Scientist: The target is an Apea-like HEPN domain-containing protein from Gammaproteobacteria.

Its sequence is: MTASEWLDRSLNHEDPMDSFSSCWIGFNNLYNNYPSNSERSSIRNFVDANVTEGDAEEIINLHDTEIAYFMSQAVINLRNSERDTQIDINAYNESDSFIAKLKSILMIAYQVRCNLVHGGKSPSRERDVELCRYSWPFVAELVDRYA

The starting minibinder is: SISAQKQLQFYRDGLFKQYYRIKSLLRSGKSDDETKALLKSAGTKFISILKEMIKFIYYIKKNGDSDENVEKFLSQ

This is the structural model for those sequences.
Amino acid sequence: MTASEWLDRSLNHEDPMDSFSSCWIGFNNLYNNYPSNSERSSIRNFVDANVTEGDAEEIINLHDTEIAYFMSQAVINLRNSERDTQIDINAYNESDSFIAKLKSILMIAYQVRCNLVHGGKSPSRERDVELCRYSWPFVAELVDRYA
Amino acid sequence: SISAQKQLQFYRDGLFKQYYRIKSLLRSGKSDDETKALLKSAGTKFISILKEMIKFIYYIKKNGDSDENVEKFLSQ
Repeated sequence: MTASEWLDRSLNHEDPMDSFSSCWIGFNNLYNNYPSNSERSSIRNFVDANVTEGDAEEIINLHDTEIAYFMSQAVINLRNSERDTQIDINAYNESDSFIAKLKSILMIAYQVRCNLVHGGKSPSRERDVELCRYSWPFVAELVDRYA
Repeated sequence: SISAQKQLQFYRDGLFKQYYRIKSLLRSGKSDDETKALLKSAGTKFISILKEMIKFIYYIKKNGDSDENVEKFLSQ
């Protein structure tokens, strides 16, 4: 199944977690073409190879509501509770480059995806649903543009 | 409120879904009757969601954005 077909499939889910999960599989198909020692590095390599500064600016401006949600509260790492996405929030705020900002946002979205795989006992299930709700249109934008 | 923010994002996601659906249909290059009907349907649904979102925004600006008011709007 192609990245575009996963995006199209995500449009038919009503549950935000399902929409985000399907869309992420589409995005995974894109960044798998840029293998690295970690998925985080592969995502960064994908961005460096495909996204112009102007594209990154457009994406960030279109999705200001979703980004504001990500930046409002760090997402805890359910596998290592000593870590969270505060480092990515800080990097976003400190960056002068739209590409660097985009990478920081995608590190947060990746953490949301990781938590879905491992988050059966999350104390904030409702927040996990909302994180997926805000994440889907952002990830969908990337798949739509670069698939 | 949290309920108002969730409802606004629900409308926003609905608009994005129709937008991406239209783009997918246009990328197919098809011009058959089924594709034309799907394009018309997506466009109609886009407008319908936008109208509901606007009505919701006016309602919460007038009445306040409490969880109770959000539920009152949705129950009408």

All structures and binding outcomes here come from prediction rather than measurement.

What does K6Q+Y20F do to the binder?

Colleague: Predicted affinity rises sharply, and this mutant becomes the parent. In the binder's first helix, Q6 rests against target E130 as the lysine did. F20 gives up tyrosine's hydrogen bonds to target P137 and E141 but keeps its packing against L11, W136, A140, E141 and D144. That partly nonpolar patch may prefer a ring with no hydroxyl to bury, though either substitution could contribute.

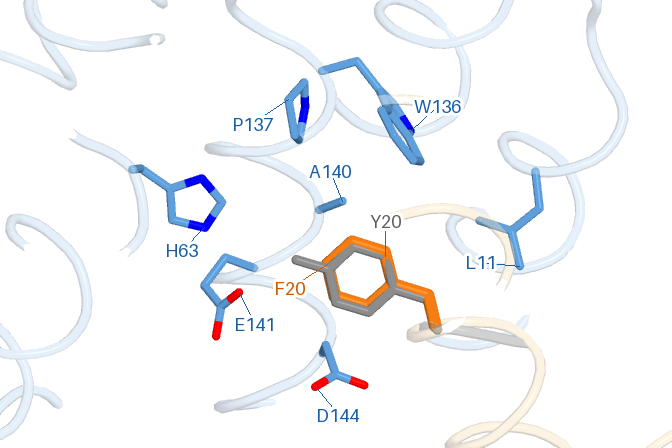
Binder Y20F beside target L11, W136 and E141, with the old side chain gray, the new one orange and target residues blue. The close-ups each come from a single predicted structure, whose polar contacts are dashed; the text goes by what most predictions agree on, which may be fewer bonds.

Scientist: What about K17T+F20M on that parent?

Colleague: It is expected to hurt badly. Binder T17 touches target L11 but loses lysine's contact with W136 and its hydrogen bond to the H13 backbone. M20 retains only target L11 and D144. Both positions let go of W136, which plausibly explains the loss.

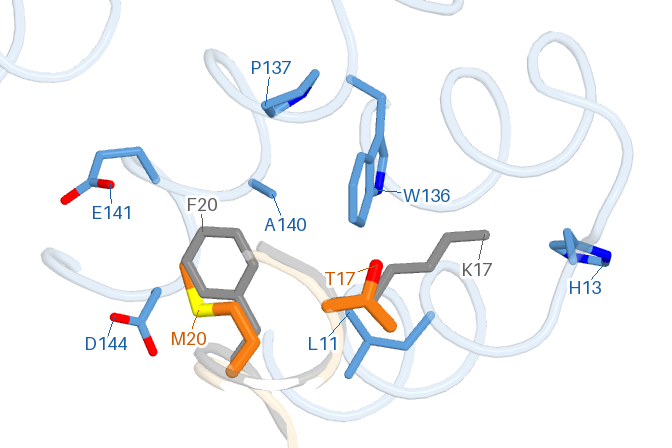
Binder K17T+F20M near target L11, H13 and W136.

Scientist: And F16H+K17W?

Colleague: Predicted affinity falls steeply. With no reliable placement for this mutant, I can only reason from the parent, where F16 lies against target H63, W136 and P137. Histidine may be too polar there, and tryptophan too bulky to replace binder K17.

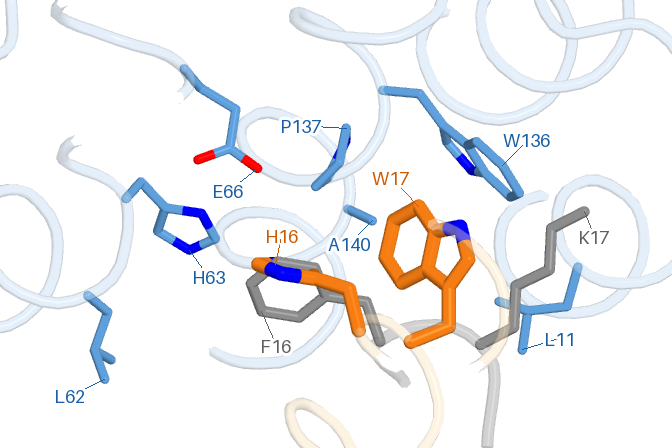
Binder F16H+K17W with target H63, W136 and P137.

Scientist: How does Q9A+F10P fare?

Colleague: It should hurt considerably, by the prediction. Binder A9 keeps contact with target Y134 but loses glutamine's packing on R133 and hydrogen bond to E66. P10 touches target R133, which F10 only grazed, but proline lacks a backbone NH and may disrupt the helix.

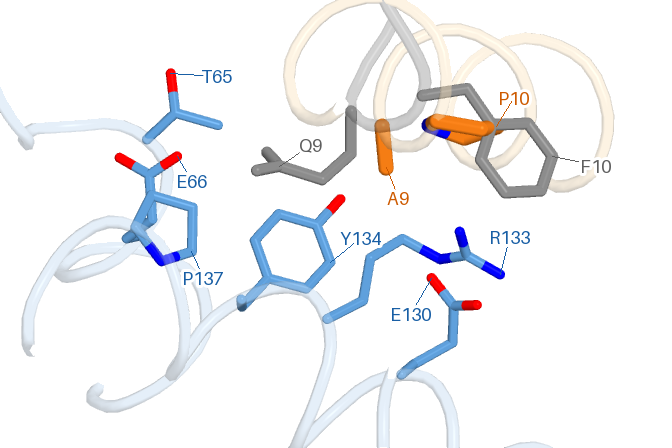
Binder Q9A+F10P near target E66, R133 and Y134.

Scientist: What happens with F10E+S24R?

Colleague: Computed affinity drops a long way, and the binding geometry is uncertain. In the parent, S24 hydrogen-bonds to target D8 and F10 sits near target R133. Both new charges look complementary to those neighbours, so the known contacts don't explain the result.

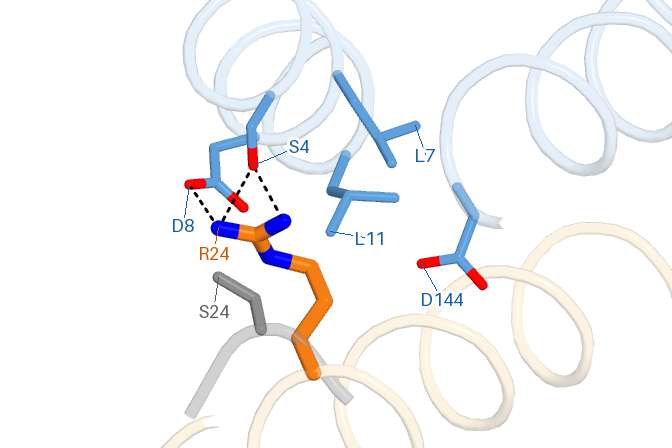
Binder S24R beside target S4, L7 and D8.

Scientist: And D13V alone?

Colleague: That is expected to help, and it becomes the new parent. Binder D13 lay against target W136 and P137, with its negative charge close to that of E66. Valine keeps the W136 contact, and binder Q9 gains a hydrogen bond to the target's R133 backbone. The likely benefit is less repulsion and a nonpolar neighbour for the tryptophan.

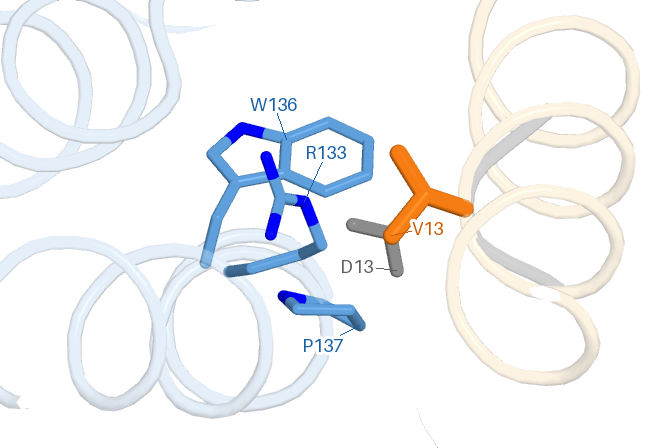
Binder D13V next to target R133, W136 and P137.

Scientist: With V13 in place, what does R12T+K17L do?

Colleague: Predicted affinity falls heavily, and no dependable complex emerges. The parent's R12 forms salt bridges with target D64 and E66 and a hydrogen bond to the L62 backbone. Short, neutral threonine probably cannot replace those, and a leucine side chain cannot make binder K17's hydrogen bond to target H13.

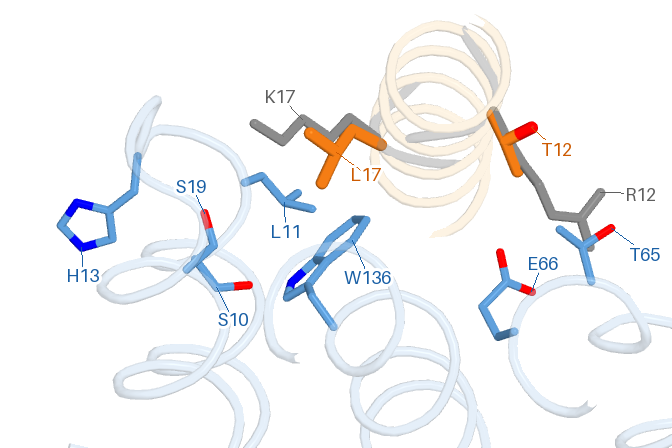
Binder R12T+K17L, laid onto the parent's pose, near target H13, E66 and W136.

Scientist: How about Q9I+F10V?

Colleague: A large fall in affinity is predicted. Binder I9 still meets target R133 and Y134, and V10 still meets R133, but glutamine's hydrogen bonds to target E66 and the R133 backbone are gone. As with the alanine mutant, this suggests that packing alone is insufficient at position 9, although both mutants also alter position 10.

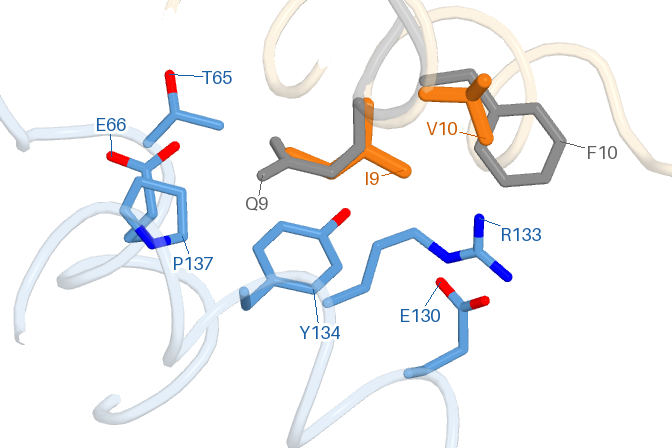
Binder Q9I+F10V beside target E66, R133 and Y134.

Scientist: What comes of F10I+F16Y?

Colleague: Predicted affinity is about the same, so the parent stays. Binder I10 preserves the contact with target R133, while Y16 keeps the ring's packing and adds a hydrogen bond to target H63. Elsewhere, binder K17 gains a bond to target S19, but binder R12 loses its links to L62 and D64. These changes may cancel.

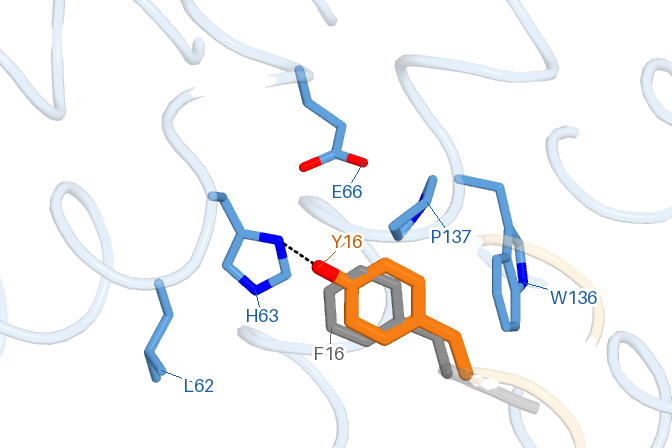
Binder F16Y near target H63, W136 and P137.

Scientist: And R12K+F20Y?

Colleague: The pair is expected to hurt a great deal. Binder K12 holds on to target L62 and E66 but loses D64 and T65. Y20 no longer packs against target E141, and its hydroxyl finds no hydrogen bond across the interface. Either lysine's smaller network or the unpaired hydroxyl could be costly.

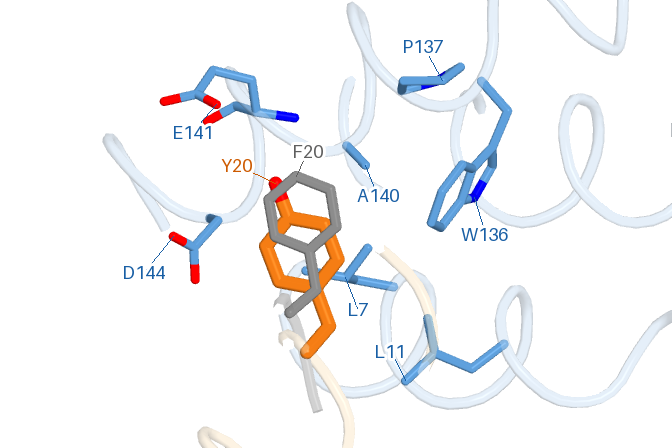
Binder F20Y among target L11, W136, A140 and E141.

Scientist: What does F20I+R27H give?

Colleague: Much lower predicted affinity, with the binder shifting on the target. I20 contacts target L7, L11 and W136 but leaves A140, E141 and D144. H27 loses arginine's salt bridge to target D144 and finds no lasting partner. Weaker anchoring at this end of the helix may explain the shift.

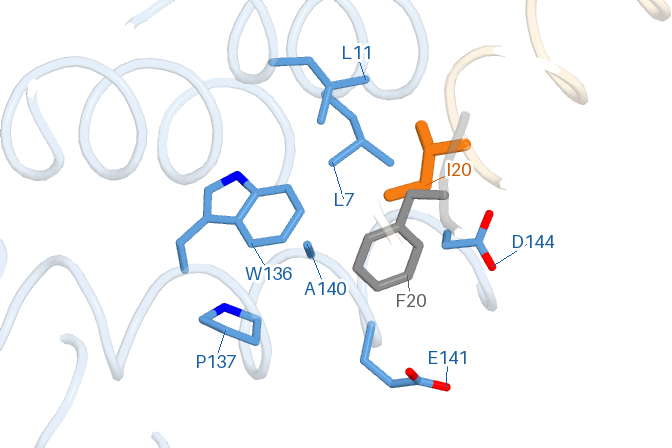
Binder F20I with target L7, L11, W136 and A140.

Scientist: What about F10Y+F20S?

Colleague: Modelled affinity falls sharply, and the mutant cannot be placed with confidence. Serine is presumably too small and polar to cover the target surface around L11, W136 and A140 as binder F20 does. Any effect of binder Y10 cannot be separated out.

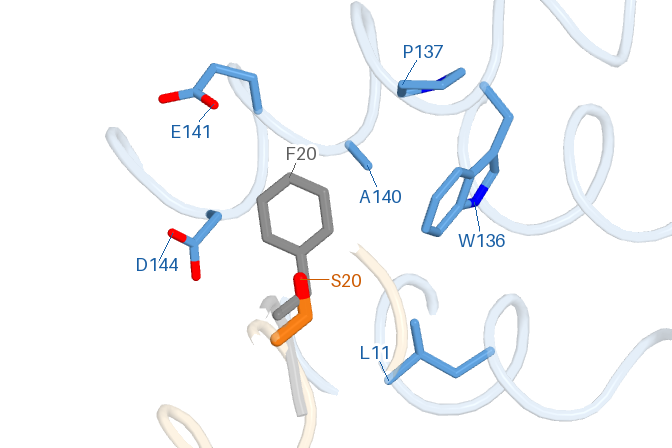
Binder F20S near target L11, W136 and A140.

Scientist: How does Q6K+R27K compare?

Colleague: Expected binding hardly changes, and the parent is kept. Binder K6 still touches target E130, though near the like charge of R133. K27 maintains the salt bridge to target D144 and adds a bond to its backbone. This tolerance of K6 hints that Y20F mattered more in the first mutant, without isolating it.

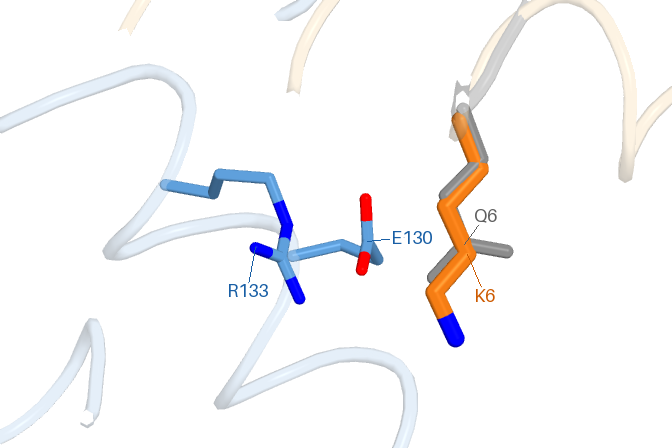
Binder Q6K beside target E130 and R133.

Scientist: And Q9F by itself?

Colleague: It is predicted to hurt severely, leaving no trustworthy bound arrangement. Here the loss belongs to binder position 9 alone. Phenylalanine cannot supply glutamine's hydrogen bonds to target E66 and R133, a shortcoming shared with alanine and isoleucine, and its bulk may add to the problem.

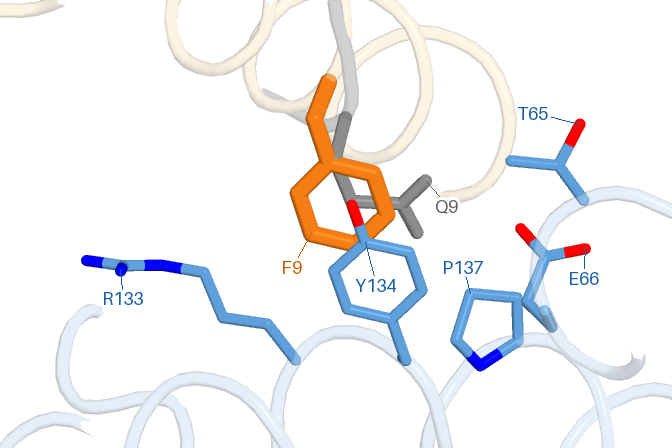
Binder Q9F near target E66, R133 and Y134.

Scientist: What does Y19T do?

Colleague: Predicted affinity holds roughly steady, and the substitution is not carried forward. Neither side chain at binder position 19 makes a persistent target contact, which probably explains the indifference.

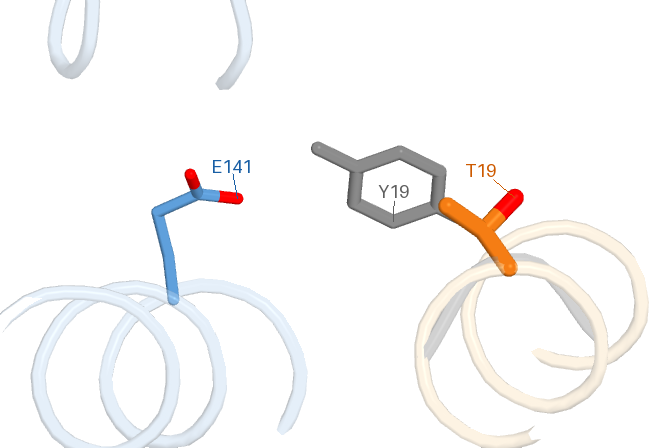
Binder Y19T with target E141.

Scientist: What about R12K+F20N?

Colleague: Expected affinity is far lower, and the complex is too uncertain to read. Lysine at binder position 12 previously reached fewer target residues than arginine, and small, polar asparagine seems a poor replacement for the F20 ring. Both could contribute.

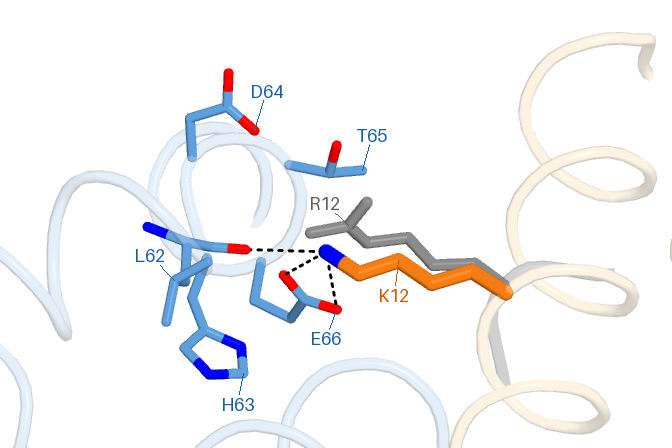
Binder R12K near target L62, D64 and E66.

Scientist: And F10I+S24L?

Colleague: Predicted affinity rises, making this the parent. Binder I10 touches target R133 as phenylalanine did. L24 trades serine's hydrogen bond to target D8 for packing against L7 and D8, and binder R27 gains a bond to the target's D144 backbone. Leucine may help by covering more surface and favoring a helix. The earlier pair containing F10I changed little, which points toward S24L, but neither substitution appears alone.

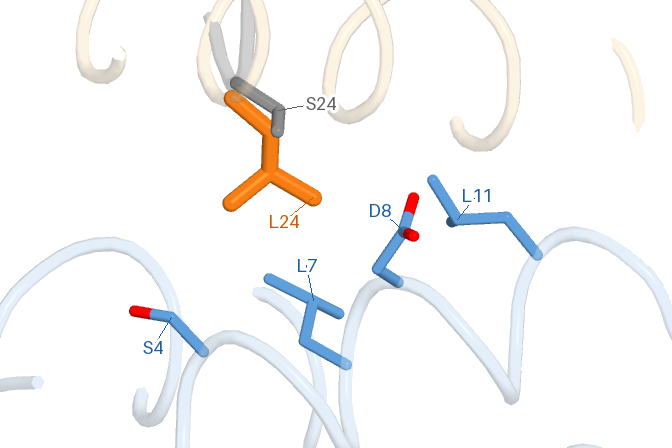
Binder S24L beside target L7, D8 and L11.

Scientist: Which design comes out best overall?

Colleague: The one carrying K6Q+F10I+D13V+Y20F+S24L, with predicted affinity far above the start and a confidently modelled interface.

Its sequence is: SISAQQQLQIYRVGLFKQYFRIKLLLRSGKSDDETKALLKSAGTKFISILKEMIKFIYYIKKNGDSDENVEKFLSQ

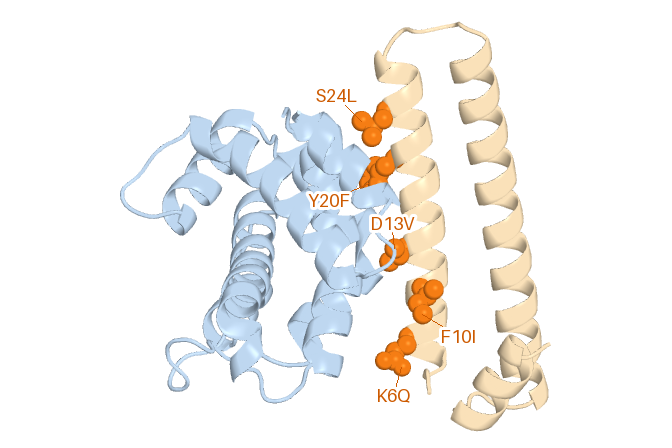
The whole final complex, with the target pale blue, the binder pale orange and side chains that differ from the start as orange spheres.

Scientist: So what does this target want from a binder?

Colleague: The predictions favor one helix presenting a nonpolar strip flanked by polar anchors. Binder V13, F16 and F20 gather around target W136, and L24 extends the strip to target L7. Phenylalanine looks best at position 20: every mutant replacing it fares much worse, though each carries a second substitution. Position 16 appears to accept tyrosine too.

Among the anchors, the predictions favor binder Q9 for hydrogen bonds to target E66 and R133, and binder R12 for the acidic region around E66. Binder K17 reaches the target's H13 backbone, while positive residues at binder positions 23 and 27 pair with target D144. Binder R21 bonds to target L11 and N12, although, like K23, it is never varied. Binder positions 6 and 19 seem more forgiving, and position 10 takes phenylalanine or isoleucine.

The predictions argue against an acid at binder position 13, nonpolar replacements for Q9, small or polar residues at 20, and probably shorter side chains at 12 or proline within the helix. An extra hydrogen bond or a seemingly matched charge does not by itself assure higher predicted affinity.